Researcher: How does the starting nanobody sit on its target, an acyl-CoA thioesterase from Sphingomonadales?

Target sequence: MGHVNNSVYLRWVQDAVVDYWQSVAPKEAVARHLWVAMKHEITYLKPSFLQDVVVADVVAEKVEGARAFFTTVVKRGEEVVSEIRSCWCCLDATSLRPVRLARDIAARFVGD

Starting nanobody: QVQLQESGGGLVQPGGSLRLSCAASGDTFDINLMGWYRQAPGHQRELVAVKNRYGSAYYTESVKGRFTISRDNARKMVYLQMNSLKPEDTAVYYCNALPVRPGPGSIRLEFYWGQGTQVTVSS

Predicted structure:
């Protein structure tokens, strides 16, 4: 039976989210914060082979306190084959406790 | 656009070693994830190993301890050192790269594949 391995999708999404954070956040914020994925919900809309996937679009939906929410749409050409909803938690890099992002940094993350 | 070129495949006896190389060219953006997948006849393409640009690596269970993935981010190269090769490692090995395109509140991952290099493990 041909379907994409769940761990592959999650690896793509997790690495992309970390990379995005590092691209939009100030260096000081990157050094002080650690992101942990709390939940991924994957909806398989159509069967697909791994090599058929061309694009995945990841959208930062919102930041609420220490949590960030993402939607990922996985495509074969223009056809959506999977959707992933994710929740991440921001931790202080030293204490490892949840920490609220400063408003200006949160706005960069969601593209405000 | 990213182009991927694999090299280093071949015929080797069980217990032998090979080193695969893959060069990415084109796009000037940093490539987030590079890796190796393989496909044996009659099977689906499967993940072997991936490594992100920060150094974190993942290996499928059947190759742990035998295969090592490494990257040269500056040259956009990824390598797979394959030791203690077994007949079940016989497959076409494909390089994969995921450049990241950032946008306001969003990112696009684009998926690129090489043409593949044959690895055959046989007496």
């Amino acid at each position: 039976m041909g379907h994409v391995n769940n761990s592959v999708y999650l690896r793509w999404v997790q690495d992309a989210v970390v990379d995005y954070w590092q691209s939009v956040a100030p260096k000081e914020a990157v050094a002080r914060h650690l992101w942990v994925a709390m939940k991924h919900e994957i909806t398989y809309l159509k069967p697909s082979f791994l090599q058929d996937v061309v694009v995945a679009d990841v959208v930062a939906e919102k930041v609420e306190g220490a949590r960030a929410f993402f939607t990922t749409v996985v495509k074969r050409g223009e056809e959506v084959v999977s959707e992933i909803r994710s929740c991440w938690c921001c931790l202080d890099a030293t204490s490892l406790r949840p920490v609220r992002l400063a408003r200006d940094i949160a706005a960069r993350f969601v593209g405000d | 656009q990213v182009q991927l070129q694999e090299s280093g495949g071949g015929l080797v006896q069980p217990g032998g070693s090979l080193r695969l190389s893959c060069a990415a060219s084109g796009d000037t953006f940093d490539i987030n994830l590079m890796g190796w997948y393989r496909q044996a006849p009659g099977h689906q393409r499967e993940l072997v190993a991936v490594k992100n640009r920060y150094g974190s690596a993942y290996y499928t269970e059947s190759v742990k301890g035998r295969f090592t993935i490494s990257r040269d981010n500056a040259r956009k190269m990824v390598y797979l050192q394959m030791n203690s090769l077994k007949p079940e490692d016989t497959a076409v090995y494909y390089c994969n790269a995921l450049p990241v395109r950032p946008g306001p509140g969003s990112i696009r991952l684009e998926f690129y594949w090489g043409q593949g290099t044959q690895v055959t493990v046989s007496s």

Modeller: Every structure and outcome here comes from computation, not measurement. Numbering is sequential along each chain, with no antibody scheme. CDR3 pairs with a target strand: the backbones of binder G105, I107, L109 and F111 hydrogen-bond to target A60, V58, A56 and V54 respectively. The last three also lay their side chains against a helix carrying target W12, A16 and Y20. CDR2 reaches target R11, D19 and Q22, while the framework meets target L50 and Q51.

Researcher: Is R53->N + G105->F a gain-of-affinity change?

Modeller: No, predicted affinity falls sharply, and the mutant has no reliable placement. Binder R53 forms a salt bridge with target D19, which neutral asparagine cannot keep. Binder G105 bonds through its backbone to target Y20 and A60, where a ring adds considerable bulk. Either swap could be responsible.

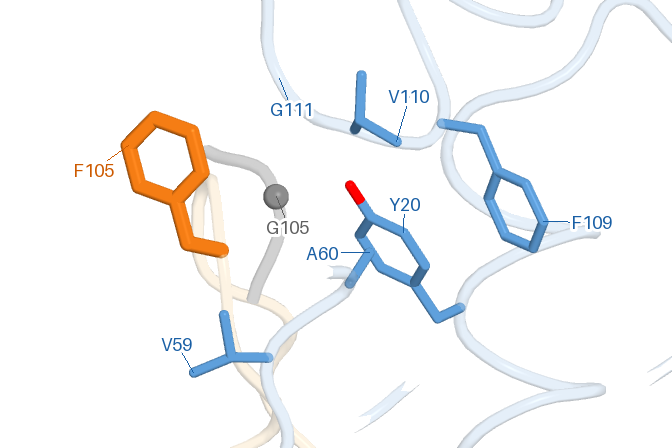
G105->F overlaid on the earlier pose near target Y20, V59 and A60, with the old side chain gray, the new one orange and target residues blue. Each close-up shows one of several predicted models, with close polar atoms joined by dashes; the text goes by what most predictions agree on, which may be fewer bonds.

Researcher: Should L33->W + F111->W go into affinity maturation?

Modeller: No, it seems to undermine predicted binding badly, leaving no trustworthy pose. Binder L33 in CDR1 only grazes target D15, whereas F111 nestles among target W12 and V53 through A56. Tryptophan may be too large at either site.

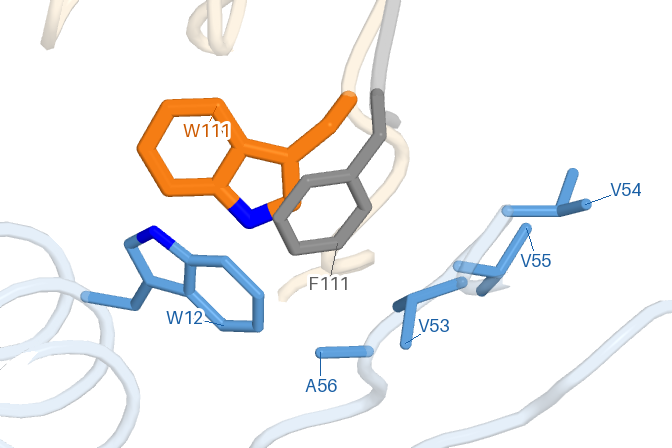
F111->W overlaid on the earlier pose, with target W12 and V53 through A56.

Researcher: Rate Y54->E + L98->Y as positive, negative or null for affinity.

Modeller: Negative, most likely, by the prediction. In CDR3, binder Y98 keeps leucine's contact with target W12 and adds a hydrogen bond to its backbone. But E54 in CDR2 loses tyrosine's hydrogen bonds to target D19 and Q22, and only brushes Q22. An acid near D19 is a plausible liability, though the swaps aren't separated.

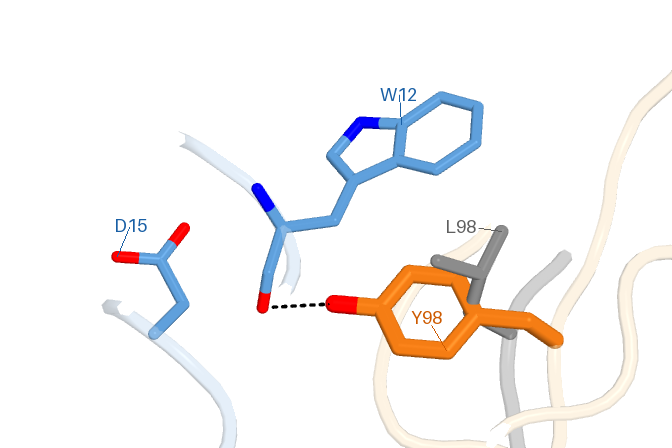
L98->Y with target W12 and D15.

Researcher: Is S106->T + F111->Y something I'd regret ordering?

Modeller: Probably; modelled binding gets much worse, with no dependable pose. Binder S106 rests against target V59, and threonine adds a methyl there. Tyrosine adds a hydroxyl in the largely greasy surroundings of binder 111. These small additions may crowd the paired strands, but the cause is unclear.

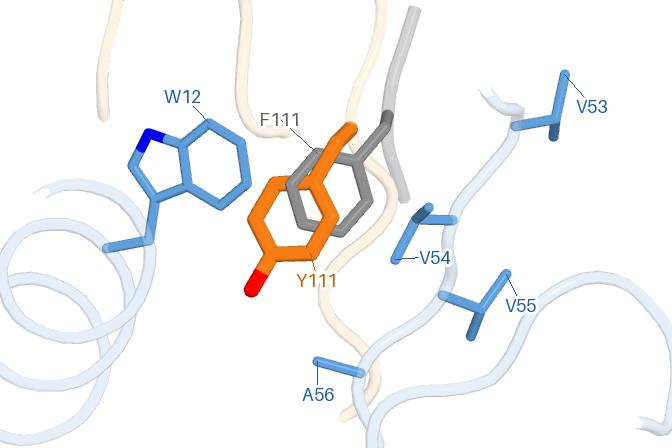
F111->Y with target W12 and V53 through A56.

Researcher: Suppose G103->L + E110->V were present. Would this be a poorer binder?

Modeller: Yes, a far poorer one in the prediction. Binder 103 skims target Y20 either way, while 110 goes from grazing target V54 to lying against V55. Binder N96 gains target W12, and F111 trades target V53 for Y9. Binder Y37 loses target L50, and G105 its bond to target Y20. This suggests an unfavorable shift in the whole fit.

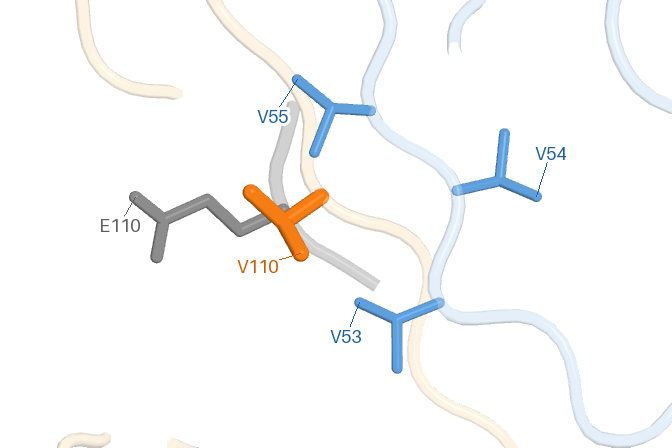
E110->V with target V53, V54 and V55.

Researcher: Does F111->E gain affinity?

Modeller: No, it greatly reduces predicted affinity. Glutamate gives up the ring's packing and the backbone bond to target V54, keeping only glancing contact with target W12, D52 and V54. Binder E110 picks up target V55, but W113 loses target L50. A negative charge probably suits this hydrophobic patch poorly, especially beside D52.

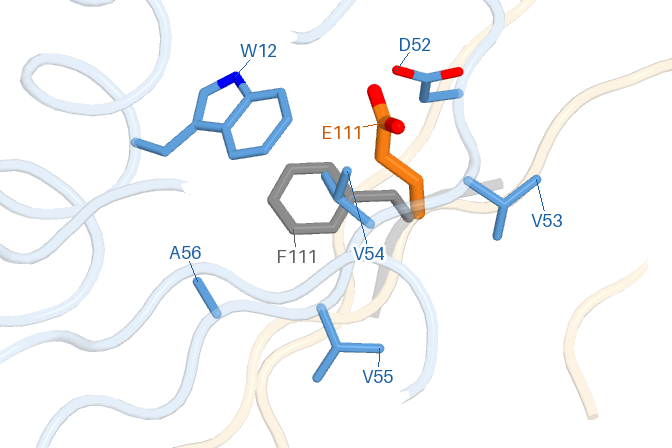
F111->E with target W12 and D52 through A56.

Researcher: Does R108->P belong in the maturation round?

Modeller: No, it looks very damaging to predicted binding, and no convincing pose emerges. Binder R108 lies over target V55 and forms a salt bridge with D57, despite the like charge of target K75 nearby. Proline removes that bridge and probably distorts the CDR3 strand.

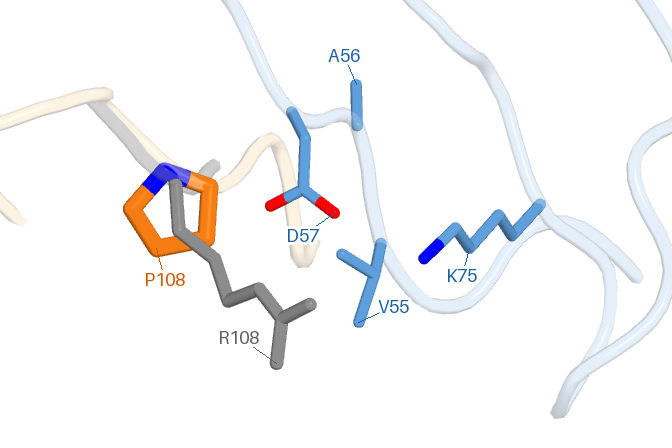
R108->P overlaid on the earlier pose, with target V55, A56, D57 and K75.

Researcher: How would you rate G103->I + P104->I?

Modeller: Strongly negative, most likely; the model cannot place it with confidence. Both original residues merely brush target Y20, and P104 also target G111, so lost contacts explain little. Glycine and proline may shape the turn leading into the CDR3 strand, a job that branched isoleucines do poorly.

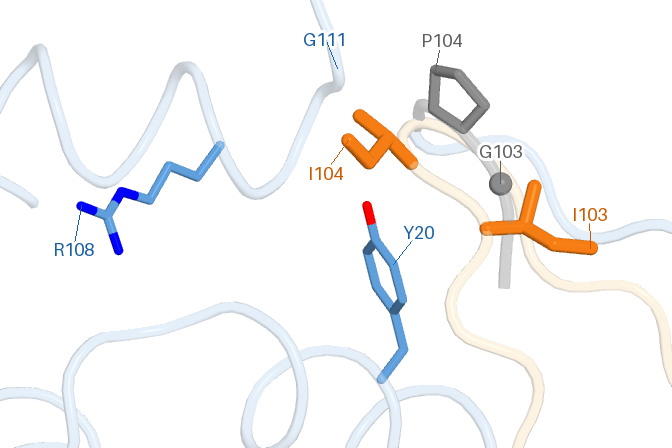
G103->I + P104->I with target Y20, R108 and G111.

Researcher: Would I regret ordering I107->F + F111->N?

Modeller: No, it improves predicted binding and becomes the current lead. Binder F107 keeps target A16, Y20 and V58 and adds V17. N111 gives up packing against target V53, V55 and A56, but still touches W12 and V54 and hydrogen-bonds to the V53 backbone. Both retain their strand pairing. Binder Y54 also settles against target D19, and L109 against target V13. A neutral amide may suit the exposed backbone here, but neither swap can take sole credit.

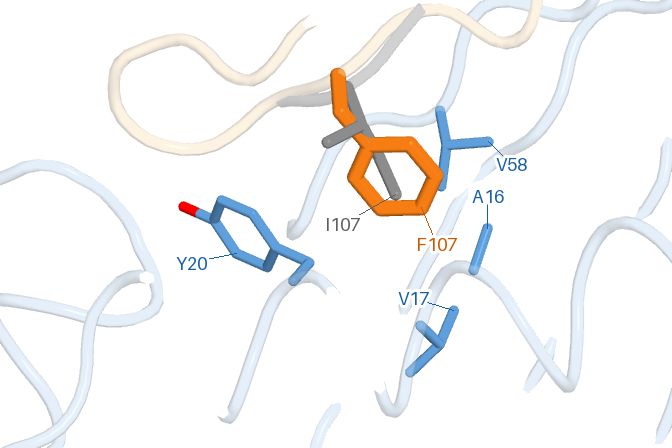
I107->F with target A16, V17, Y20 and V58.

Researcher: Would adding L109->F make the current lead a poorer binder?

Modeller: Yes, much poorer as modelled, with no reliable pose. Binder L109 fits between helix and strand, touching target W12, V13, A16 and A56. A rigid ring is probably the wrong shape for that space.

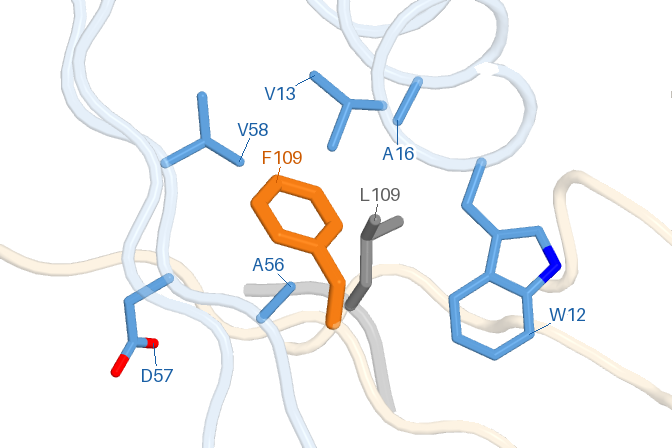
L109->F overlaid on the earlier pose, with target W12, V13, A16 and A56 through V58.

Researcher: Is N52->S + L98->Y an affinity gain?

Modeller: No, predicted affinity drops steeply. Binder 52 in CDR2 has no lasting target contact before or after, and 98 still touches target W12. Binder N111 loses its bond to the target V53 backbone, which hardly explains so large a fall. Both mutants containing Y98 fare poorly, but each has another swap.

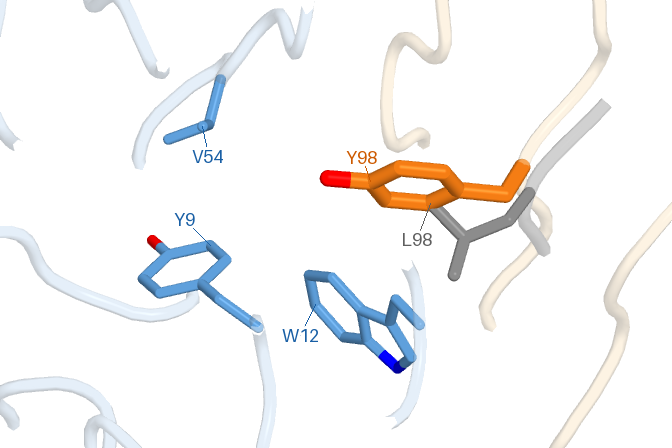
L98->Y with target Y9, W12 and V54.

Researcher: Should L98->A + G105->F go into maturation?

Modeller: No, it seems to weaken predicted binding. Alanine at binder 98 no longer reaches target W12. F105 keeps the backbone bond to target A60 and gains target R108 through G111, but loses the bond to target Y20. Binder L109 also loses packing against target V13 and A56. New contacts at the edge apparently don't repay losses at the centre.

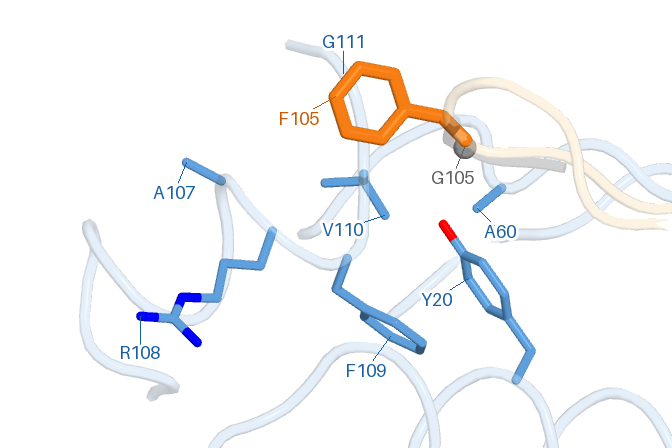
G105->F with target Y20, A60 and A107 through G111.

Researcher: Positive, negative or null for F107->D + L109->P?

Modeller: Very negative, most likely, with no credible pose predicted. Aspartate puts a charge where binder F107 meets target A16, V17, Y20 and V58. Proline removes leucine's packing and lacks the backbone NH used in strand pairing, here with target A56. Either could be enough.

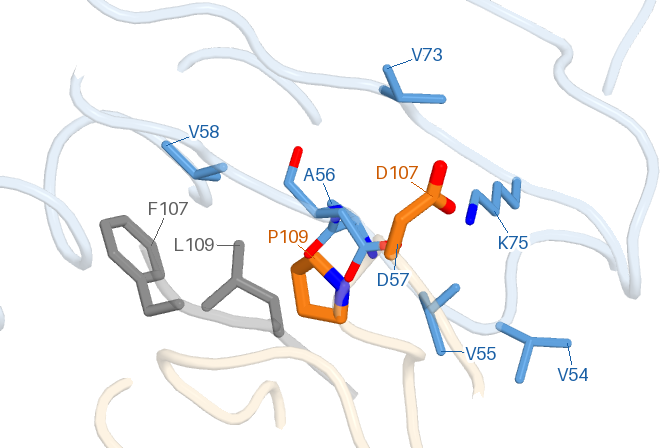
F107->D + L109->P overlaid on the earlier pose, with target V54 through V58, V73 and K75.

Researcher: Is L109->Y an order I'd regret?

Modeller: Probably; computed binding gets much worse. Tyrosine keeps target A16 and A56, including the backbone bond, but loses W12 and V13. Together with the phenylalanine result, this suggests the site favors leucine's shape over an aromatic ring.

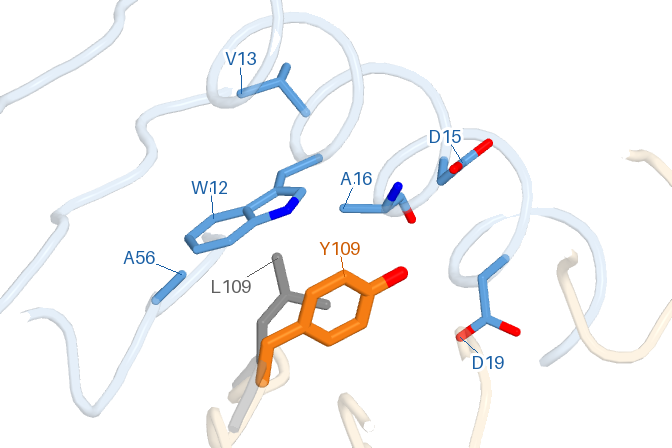
L109->Y with target W12, V13, D15, A16, D19 and A56.

Researcher: Suppose N32->L were present. Would binding be poorer?

Modeller: No, it is predicted to be better, and this becomes the current lead. In CDR1, binder N32 rests against only target D19, while leucine spreads across D15, A16 and D19. Binder R45 also regains contact with target Q51. Leucine probably covers the helix better, meeting alanine and the carbon portions of the aspartates.

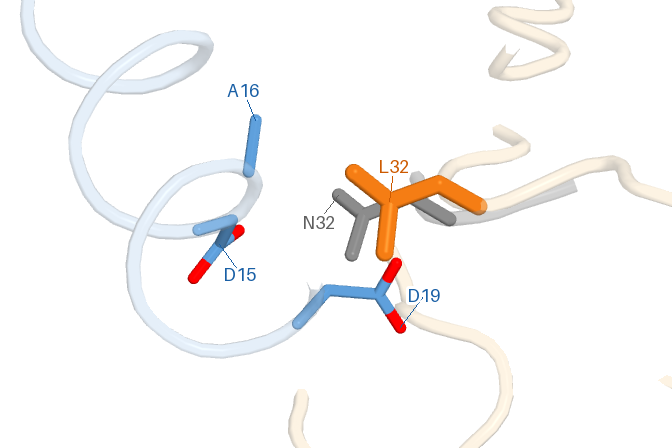
N32->L with target D15, A16 and D19.

Researcher: Does P104->R + F107->I raise affinity?

Modeller: Yes, predicted affinity improves, making this the current lead. Binder 104 only grazes target G111, as before. The restored I107 keeps target Y20 and V58 and the backbone bond, but loses A16 and V17. Binder Y37 also loses a hydrogen bond to target W12. The contacts don't explain the gain, though evidently neither the proline nor the ring is essential.

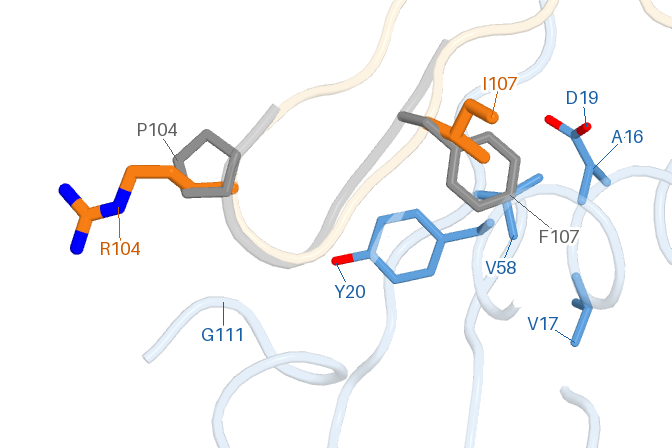
P104->R + F107->I with target A16, V17, D19, Y20, V58 and G111.

Researcher: Should Y58->F go into maturation?

Modeller: It's optional; predicted binding seems unaffected, so the current lead keeps tyrosine. Either ring at this CDR2 position lies against target R11, suggesting the hydroxyl contributes little.

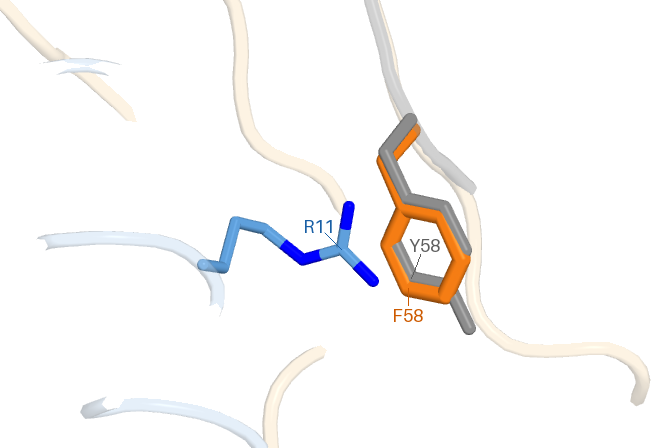
Y58->F with target R11.

Researcher: Which design comes out best overall?

Modeller: The one carrying N32->L + P104->R + F111->N. It is predicted to bind far better than the start, with a confidently modelled interface.

Final nanobody: QVQLQESGGGLVQPGGSLRLSCAASGDTFDILLMGWYRQAPGHQRELVAVKNRYGSAYYTESVKGRFTISRDNARKMVYLQMNSLKPEDTAVYYCNALPVRPGRGSIRLENYWGQGTQVTVSS

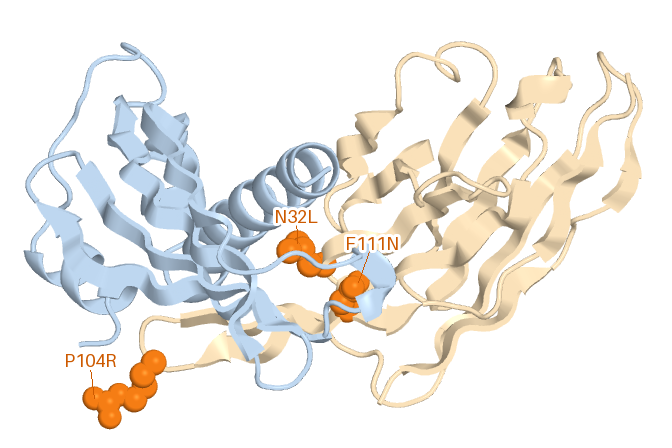
The final complex, with the target pale blue, the binder pale orange and side chains that differ from the start as orange spheres.

Researcher: What does this target want from a binder?

Modeller: The predictions favor a CDR3 strand paired with target V54 through A60, with hydrophobic side chains facing the neighbouring helix. On the binder, that means isoleucine or phenylalanine at 107, leucine at 109, and neutral asparagine at 111, where the starting phenylalanine also fits. Binder R108 supplies a positive charge for target D57.

Along the helix, they favor leucine at binder 32 and a ring at 58. The best design also keeps L98 against target W12, and R53 and Y54 as partners for target D19 and Q22, though none of these is changed alone.

They disfavor proline within the paired strand, aromatic rings at binder 109 and glutamate at 111. Larger rings at 111 and bulk at glycines 103 and 105 also look risky, on evidence from paired swaps only.